A minibinder for a RelE/ParE family toxin

The surface this binder covered was a patch of beta strands flanked by helices and loops, with hydrophobic side chains lying among charged ones. It belongs to a RelE/ParE family toxin from a type II toxin-antitoxin system of Bacillota. The binder, 85 residues long, faced it with its third and fourth helices.

Target sequence: MGYKVESTRLAGQDLDEILNYMVKELGSPSAAVDFVDEVDSCYARLAEMPEMYEPCRDIRLKALGYRRAVIKNYVMIYKVVQSISTVFILRFFYGGRDYEKLL

Starting binder: MREEIFNKYFKKLLDAIKRGASEEEVKSIFREFVSAFKKVVPDPAEVVRRMLSLFTRLAESSPGFPKYLDALHVILAEELKEDEQ

Predicted structure:
């Protein structure tokens, strides 16, 4: 029925770093819990509407079929593979970064 | 060592794509690449990072690359998701 949402090892690492920053540097476990809830909600929306969010604006990333969703102050990069009904979560970046250069 | 492996397979993939090789041939080369690269790069997240960089470079270097995109992303996820079993 809906799409499967799968995260790469790299995206998992990115997310862990974000959560650790919120807990340890910001001193806010509640911000980390809220962020996880928002990420889970985003995954649920993608499972139902995989092309809900915009393609990346960078020409190279758009050509690769990468899309971006904004979650709080962060950007999640993902790709839809229609043939196997799967969304791959590729990266999480802080939204203030020029993340196109990091890919 | 790792850069030599990366550059070898980048060229091999690019040459195959420029020839219009079958999806199966390109998939086979990529599976071999990931396997070889995992042997010299112990961190799975770093392997993923390098493979995403490979895709960006292939897209920049060959207009024929987009037709292989989905297949290669599936392989990448399979190879690096399965490591946790």
């Amino acid at each position: 029925m809906g799409y499967k949402v799968e995260s790469t090892r790299l995206a998992g690492q990115d997310l862990d770093e974000i959560l650790n920053y919120m807990v340890k540097e910001l001193g806010s476990p509640s911000a980390a819990v809220d962020f996880v809830d928002e990420v889970d909600s985003c995954y649920a929306r993608l499972a139902e509407m995989p092309e809900m969010y915009e393609p990346c604006r960078d020409i190279r990333l758009k050509a690769l079929g990468y899309r971006r969703a904004v979650i709080k102050n962060y950007v999640m990069i993902y790709k839809v593979v229609q043939s196997i009904s799967t969304v791959f979560i590729l990266r999480f970046f802080y939204g203030g970064r020029d993340y196109e250069k990091l890919l | 060592m790792r850069e030599e492996i990366f550059n070898k397979y980048f060229k091999k993939l690019l040459d195959a794509i420029k020839r219009g090789a079958s999806e199966e041939e390109v998939k086979s080369i990529f599976r071999e690449f990931v396997s070889a690269f995992k042997k010299v790069v112990p961190d799975p997240a770093e392997v993923v990072r390098r493979m995403l960089s490979l895709f960006t470079r292939l897209a920049e270097s060959s207009p024929g690359f987009p037709k292989y995109l989905d297949a290669l992303h599936v392989i990448l996820a399979e190879e690096l998701k399965e490591d946790e079993q």

All structures and binding effects described here were predicted by computation, and none was measured in a laboratory. Each mutant was compared with the parent sequence, meaning the best binder up to that point.

Changing phenylalanines 55 and 65 to tryptophan was strongly disfavored by the calculation. These binder residues, in helix 3 and the following loop, had only grazed the target's Leu64, with Phe55 also near its Tyr66. The mutant had no reliable bound arrangement. The larger rings may not have fitted, though neither was tested alone.

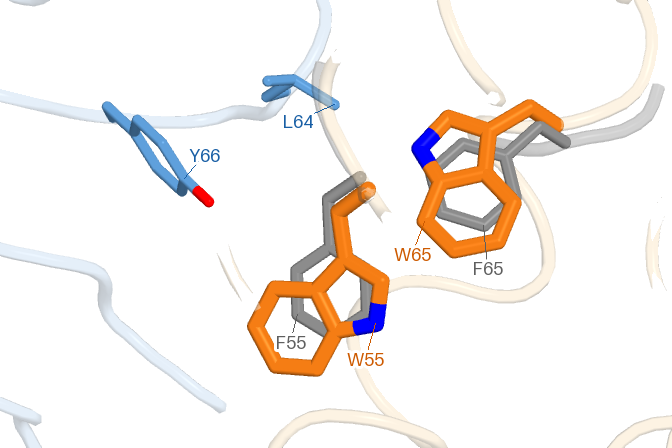
Phenylalanines 55 and 65 to tryptophan, with old side chains in gray, new ones in orange, and the target's Leu64 and Tyr66 in blue. Each close-up shows one of several predicted models, with close polar atoms joined by dashes; a bond that most other predictions lack is treated as absent in the text.

Alanine 45 to glutamate, paired with leucine 80 to tyrosine, was expected to give a weaker binder. In helix 3, Glu45 kept alanine's contacts with the target's Leu10 and Gln13 and added a salt bridge to its Arg9. In helix 4, Tyr80 leaned against that arginine, which leucine had hardly reached. These apparent gains did not explain the result.

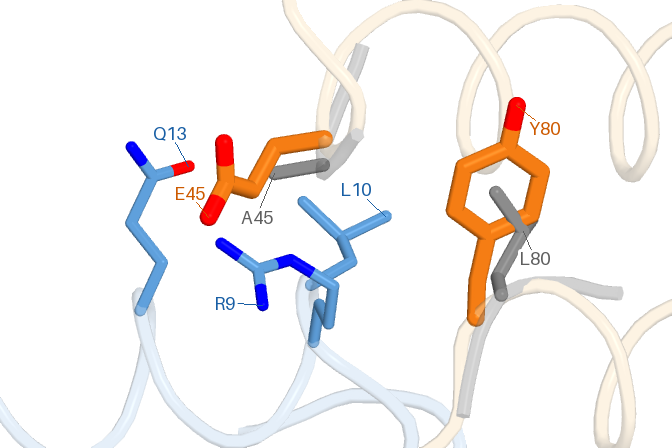
Alanine 45 to glutamate and leucine 80 to tyrosine, with the target's Arg9, Leu10 and Gln13.

Proline 44 to leucine made for a much weaker predicted binder. Pro44 had rested against the target's Arg9, and without it the binder could not be placed with confidence. Proline restricts the backbone and often suits the beginning of a helix, so it may have helped shape this end of helix 3.

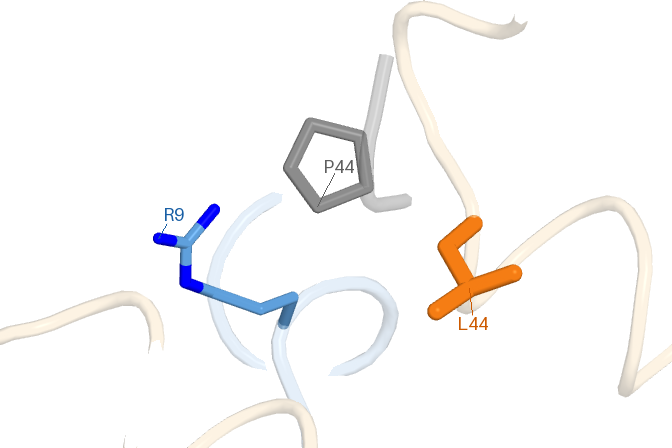
Proline 44 to leucine, overlaid on the parent's pose beside the target's Arg9.

The calculation heavily disfavored valine 74 to asparagine. From helix 4, the valine had nestled against the target's Ile84 and Phe88, whereas the mutant yielded no dependable complex. A polar amide probably paid too much for shedding its water between those hydrophobic neighbors.

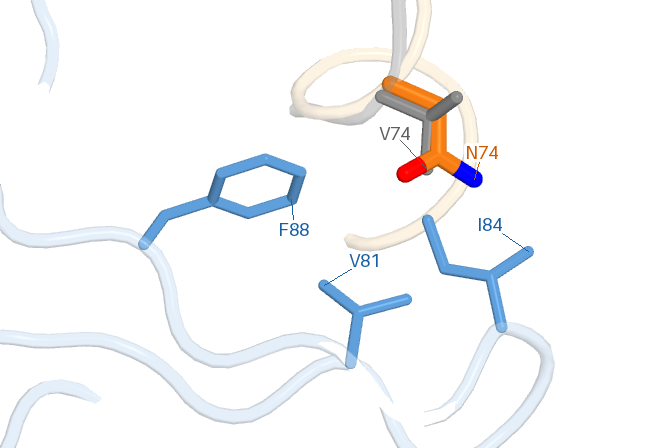
Valine 74 to asparagine, overlaid on the parent's pose with the target's Val81, Ile84 and Phe88.

Alanine 77 to tyrosine was expected to produce a stronger binder. Alanine, a turn further along helix 4, had touched only the target's Phe88. Tyrosine kept that contact and reached the target's Glu6 with a hydrogen bond. A ring tipped with a hydroxyl seemed well suited to a spot with both aromatic and acidic partners, and Tyr77 joined the parent sequence.

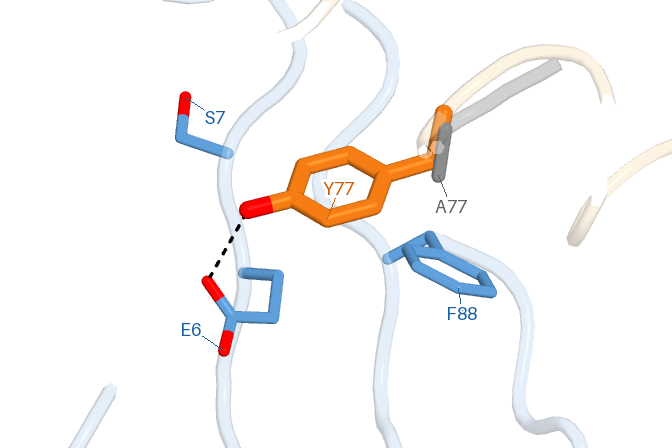
Alanine 77 to tyrosine, with the target's Glu6, Ser7 and Phe88.

With aspartate 70 changed to tyrosine, the binder was expected to be far weaker. This helix 4 aspartate had formed a salt bridge with the target's Lys79 and lain against its Val81. No trustworthy pose emerged for the mutant, which could reflect the lost charge, the added bulk or both.

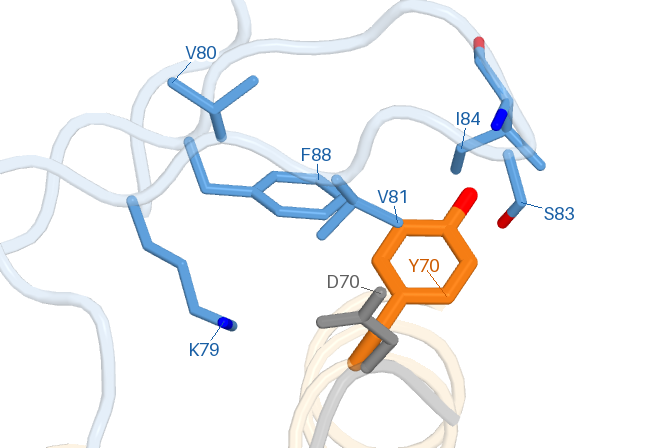
Aspartate 70 to tyrosine, overlaid on the parent's pose near the target's Lys79, Val81, Ile84 and Phe88.

Leucine 52 to phenylalanine together with leucine 80 to tyrosine was strongly disfavored. Leu52, in helix 3, had sat against the target's Arg91, while phenylalanine met its Leu103 instead. Position 80 just skimmed the target's Arg9 before and after. The binder's Ala45, Arg49 and Glu60 also lost their packing against the target's Gln13, Leu10 and Arg60, respectively. The ring at 52 may have unseated helix 3, but its effect was not isolated.

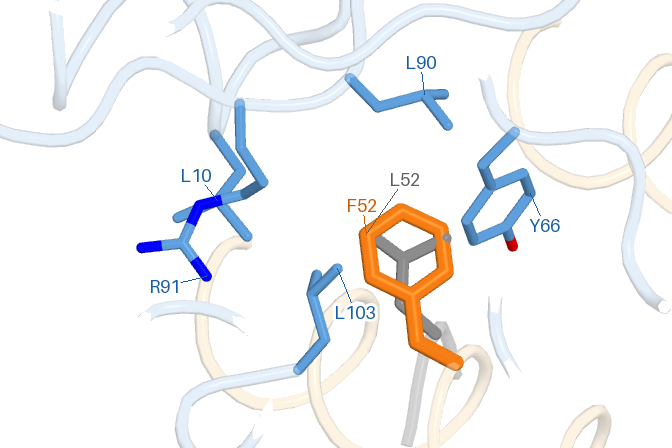
Leucine 52 to phenylalanine, among target residues including Leu10, Arg91 and Leu103.

A much weaker binder was predicted for threonine 56 to glutamate, also in helix 3. Threonine's packing against the target's Arg60 gave way to a salt bridge, while the binder's Val74 lost touch with the target's Phe88. The new charge pair may have been poor compensation for that hydrophobic contact.

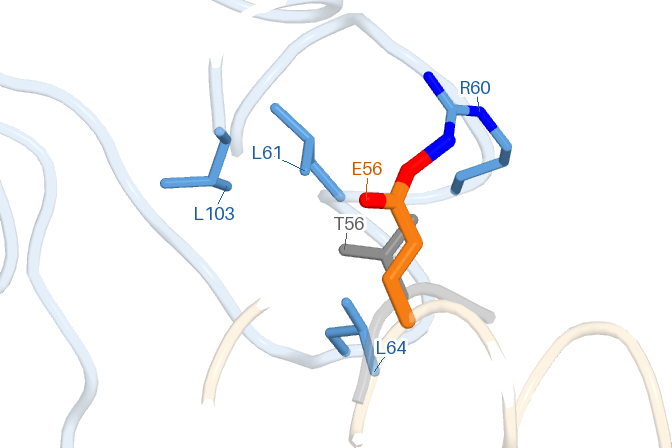
Threonine 56 to glutamate, with the target's Arg60, Leu61, Leu64 and Leu103.

Valine 48 to glutamate was favored by the calculation. This helix 3 valine had contacted the target's Leu10. Glutamate did too, and it hydrogen bonded to that residue's backbone and to the target's Thr8, suggesting that longer reach helped. Elsewhere, the binder's Phe55 and Thr56 settled against the target's Leu64 and Tyr77 met its Thr8, while Ala45 left the target's Leu10 and Gln13 and Thr56 left its Arg60. Glu48 was carried forward.

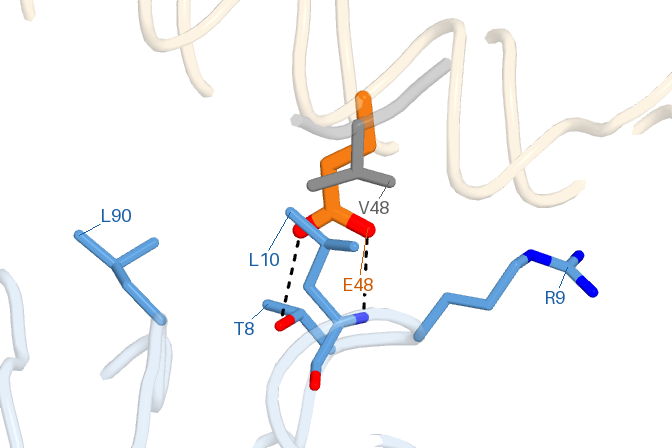
Valine 48 to glutamate, with the target's Thr8, Arg9, Leu10 and Leu90.

Tyrosine 77 to asparagine left predicted binding about the same. In the current parent, the tyrosine lay against the target's Thr8, Phe88 and Leu90. Asparagine retained Phe88 and hydrogen bonded to the target's Glu6, with some contacts rearranging elsewhere. An aromatic ring was apparently dispensable if a polar side chain could reach beyond alanine. The parent kept Tyr77.

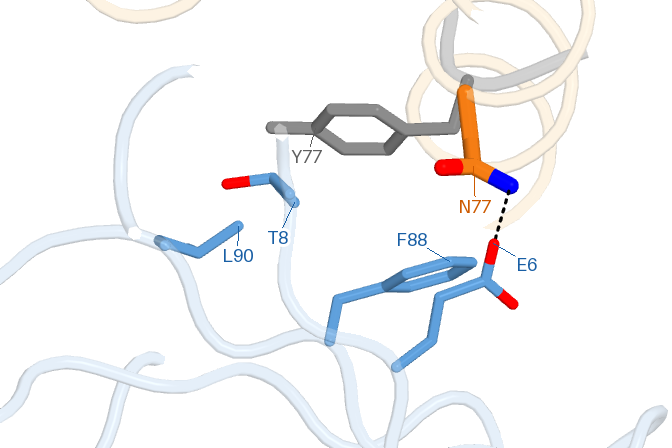
Tyrosine 77 to asparagine, with the target's Glu6, Thr8, Phe88 and Leu90.

The calculation was essentially indifferent to phenylalanine 55 to leucine. Contact with the target's Leu64 faded both here and at the binder's Phe65, while Thr56 regained the target's Arg60. A smaller hydrophobic residue seemed adequate, but Phe55 stayed.

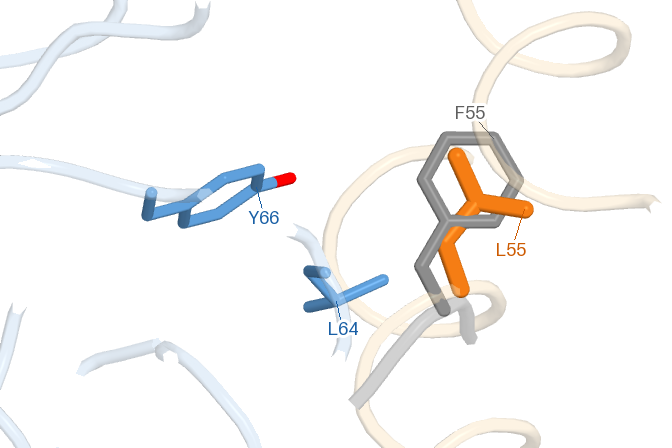
Phenylalanine 55 to leucine, with the target's Leu64 and Tyr66.

Aspartate 70 to alanine was expected to weaken binding greatly. The salt bridge disappeared, and alanine scarcely reached the target's Lys79 or Val81. Since a small replacement and a large one had both fared badly, the likeliest common cause was loss of the carboxylate facing the lysine.

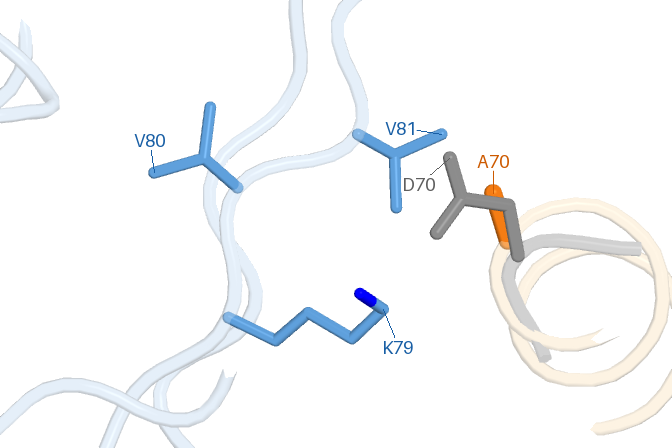
Aspartate 70 to alanine, with the target's Lys79, Val80 and Val81.

Glutamate 48 to tryptophan, combined with leucine 69 to serine, gave a stronger predicted binder. Trp48 gave up glutamate's hydrogen bonds but spread across the target's Thr8, Leu10 and Leu90. In helix 4, Ser69 made the opposite trade, replacing leucine's packing against the target's Leu64 and Lys79 with hydrogen bonds to the Leu64 backbone and to Lys79. The binder's Ala45 and Leu52 recovered their original contacts, although its Glu60 lost a salt bridge to the target's Arg60. Both mutations entered the parent sequence, and the credit could not be divided between them.

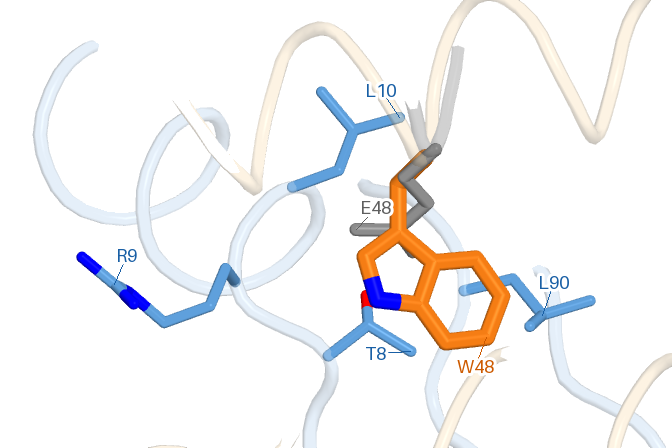
Glutamate 48 to tryptophan, with the target's Thr8, Arg9, Leu10 and Leu90.

Serine 69 to glutamate with leucine 80 to isoleucine was disfavored. Glu69 formed a salt bridge with the target's Lys79 and a hydrogen bond with its Tyr66, but lacked serine's bond to the Leu64 backbone. The binder's His73 lost its own hold on Tyr66 and met the target's Phe88 and Leu90. Position 80 remained at the fringe of the target's Arg9. Glutamate may have displaced a useful histidine interaction, though a role for Ile80 could not be excluded.

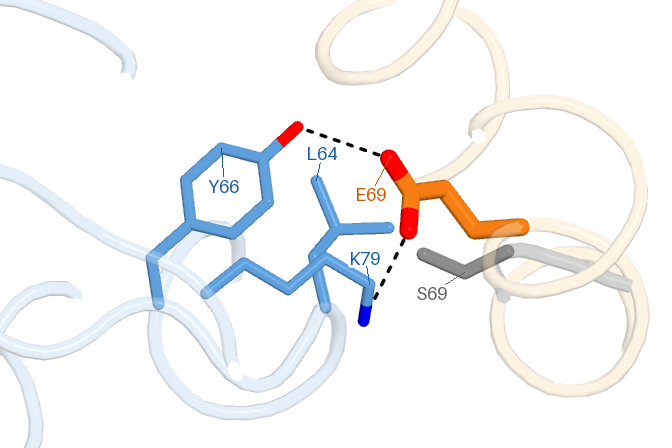
Serine 69 to glutamate, with the target's Leu64, Tyr66 and Lys79.

Proline 44 to leucine plus alanine 59 to leucine was expected to make a far weaker binder. The original residues, toward opposite ends of helix 3, had touched the target's Arg9 and Leu64, respectively. Neither leucine held a consistent contact, and the binder shifted, shedding other contacts along that helix. Leu44 had already been damaging alone, so this said little about Leu59.

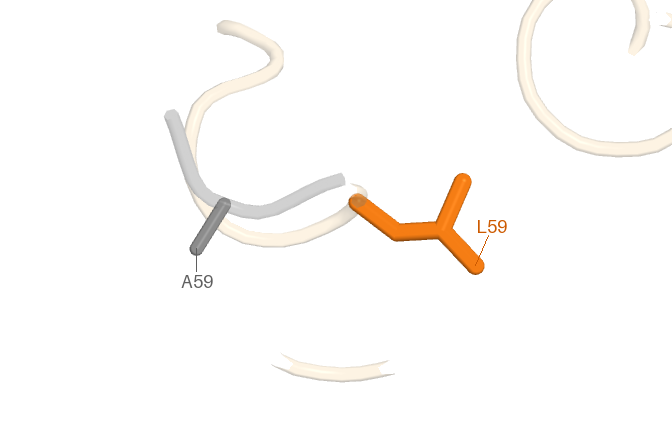
Alanine 59 to leucine, with the parent binder overlaid on the mutant's pose.

Glutamate 82 to serine was neither favored nor disfavored to any clear degree. This loop position near the binder's end made no lasting contact with the target in either form, and the parent was unchanged.

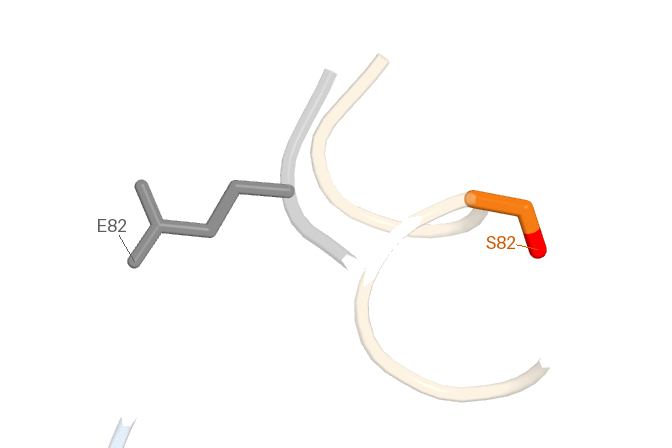
Glutamate 82 to serine, with the parent binder overlaid on the mutant's pose.

Arginine 49 to aspartate, in helix 3, was expected to bind about as well as the parent. Arginine had hydrogen bonded to the target's Gln13 while sitting near the like charge of its Arg91. Aspartate lost that bond and gained a salt bridge to Arg91, and both residues touched the target's Leu10. The effects may have cancelled, and Arg49 was retained.

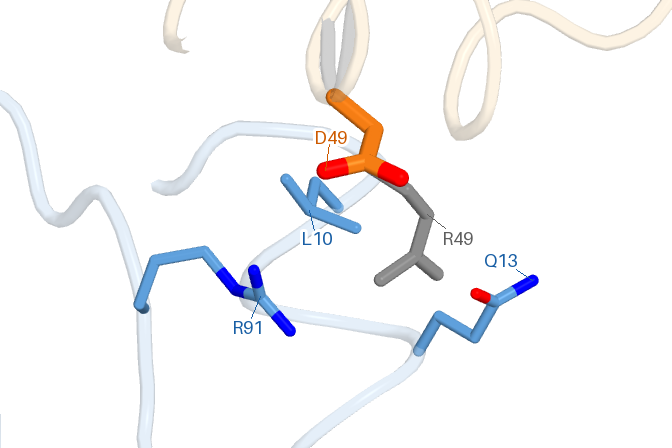
Arginine 49 to aspartate, with the target's Leu10, Gln13 and Arg91.

The best design overall carried valine 48 to tryptophan, leucine 69 to serine and alanine 77 to tyrosine. It was expected to be a much stronger binder than the start, and its interface was modelled with confidence.

Final binder: MREEIFNKYFKKLLDAIKRGASEEEVKSIFREFVSAFKKVVPDPAEVWRRMLSLFTRLAESSPGFPKYSDALHVILYEELKEDEQ

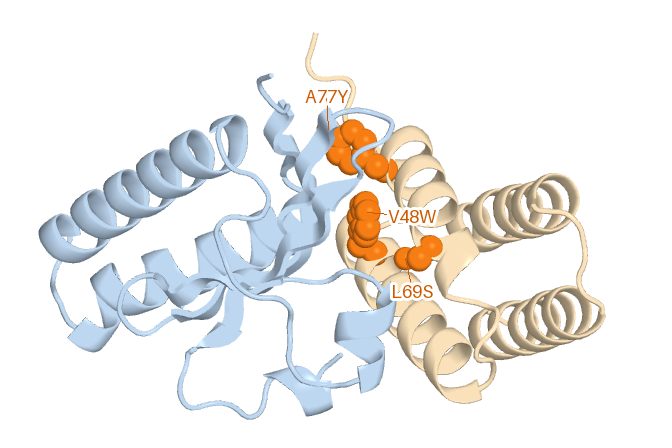
The final complex, with the target in pale blue, the binder in pale orange and the side chains that differ from the start as orange spheres.

On binder helix 4, the predictions favored aspartate at 70 facing the target's Lys79, hydrophobic valine at 74 against its Ile84 and Phe88, and a residue at 77 able to reach both Phe88 and Glu6, with tyrosine and asparagine doing similarly. On helix 3, they favored proline at 44 beside the target's Arg9 and a side chain longer than valine at 48, over its Thr8 and Leu10. The best combination paired tryptophan there with serine at 69, a small hydrogen bonding residue that left the binder's His73 on the target's Tyr66.

Binder positions 49, 55 and 82 tolerated aspartate, leucine and serine, respectively. The predictions argued against replacing Pro44, removing the charge at 70 or making 74 polar, and mutants that included larger rings at 52, or at 55 and 65, also fared poorly. New salt bridges were an unreliable guide: none of the mutants that gained one at 45, 49, 56 or 69 was favored over its parent.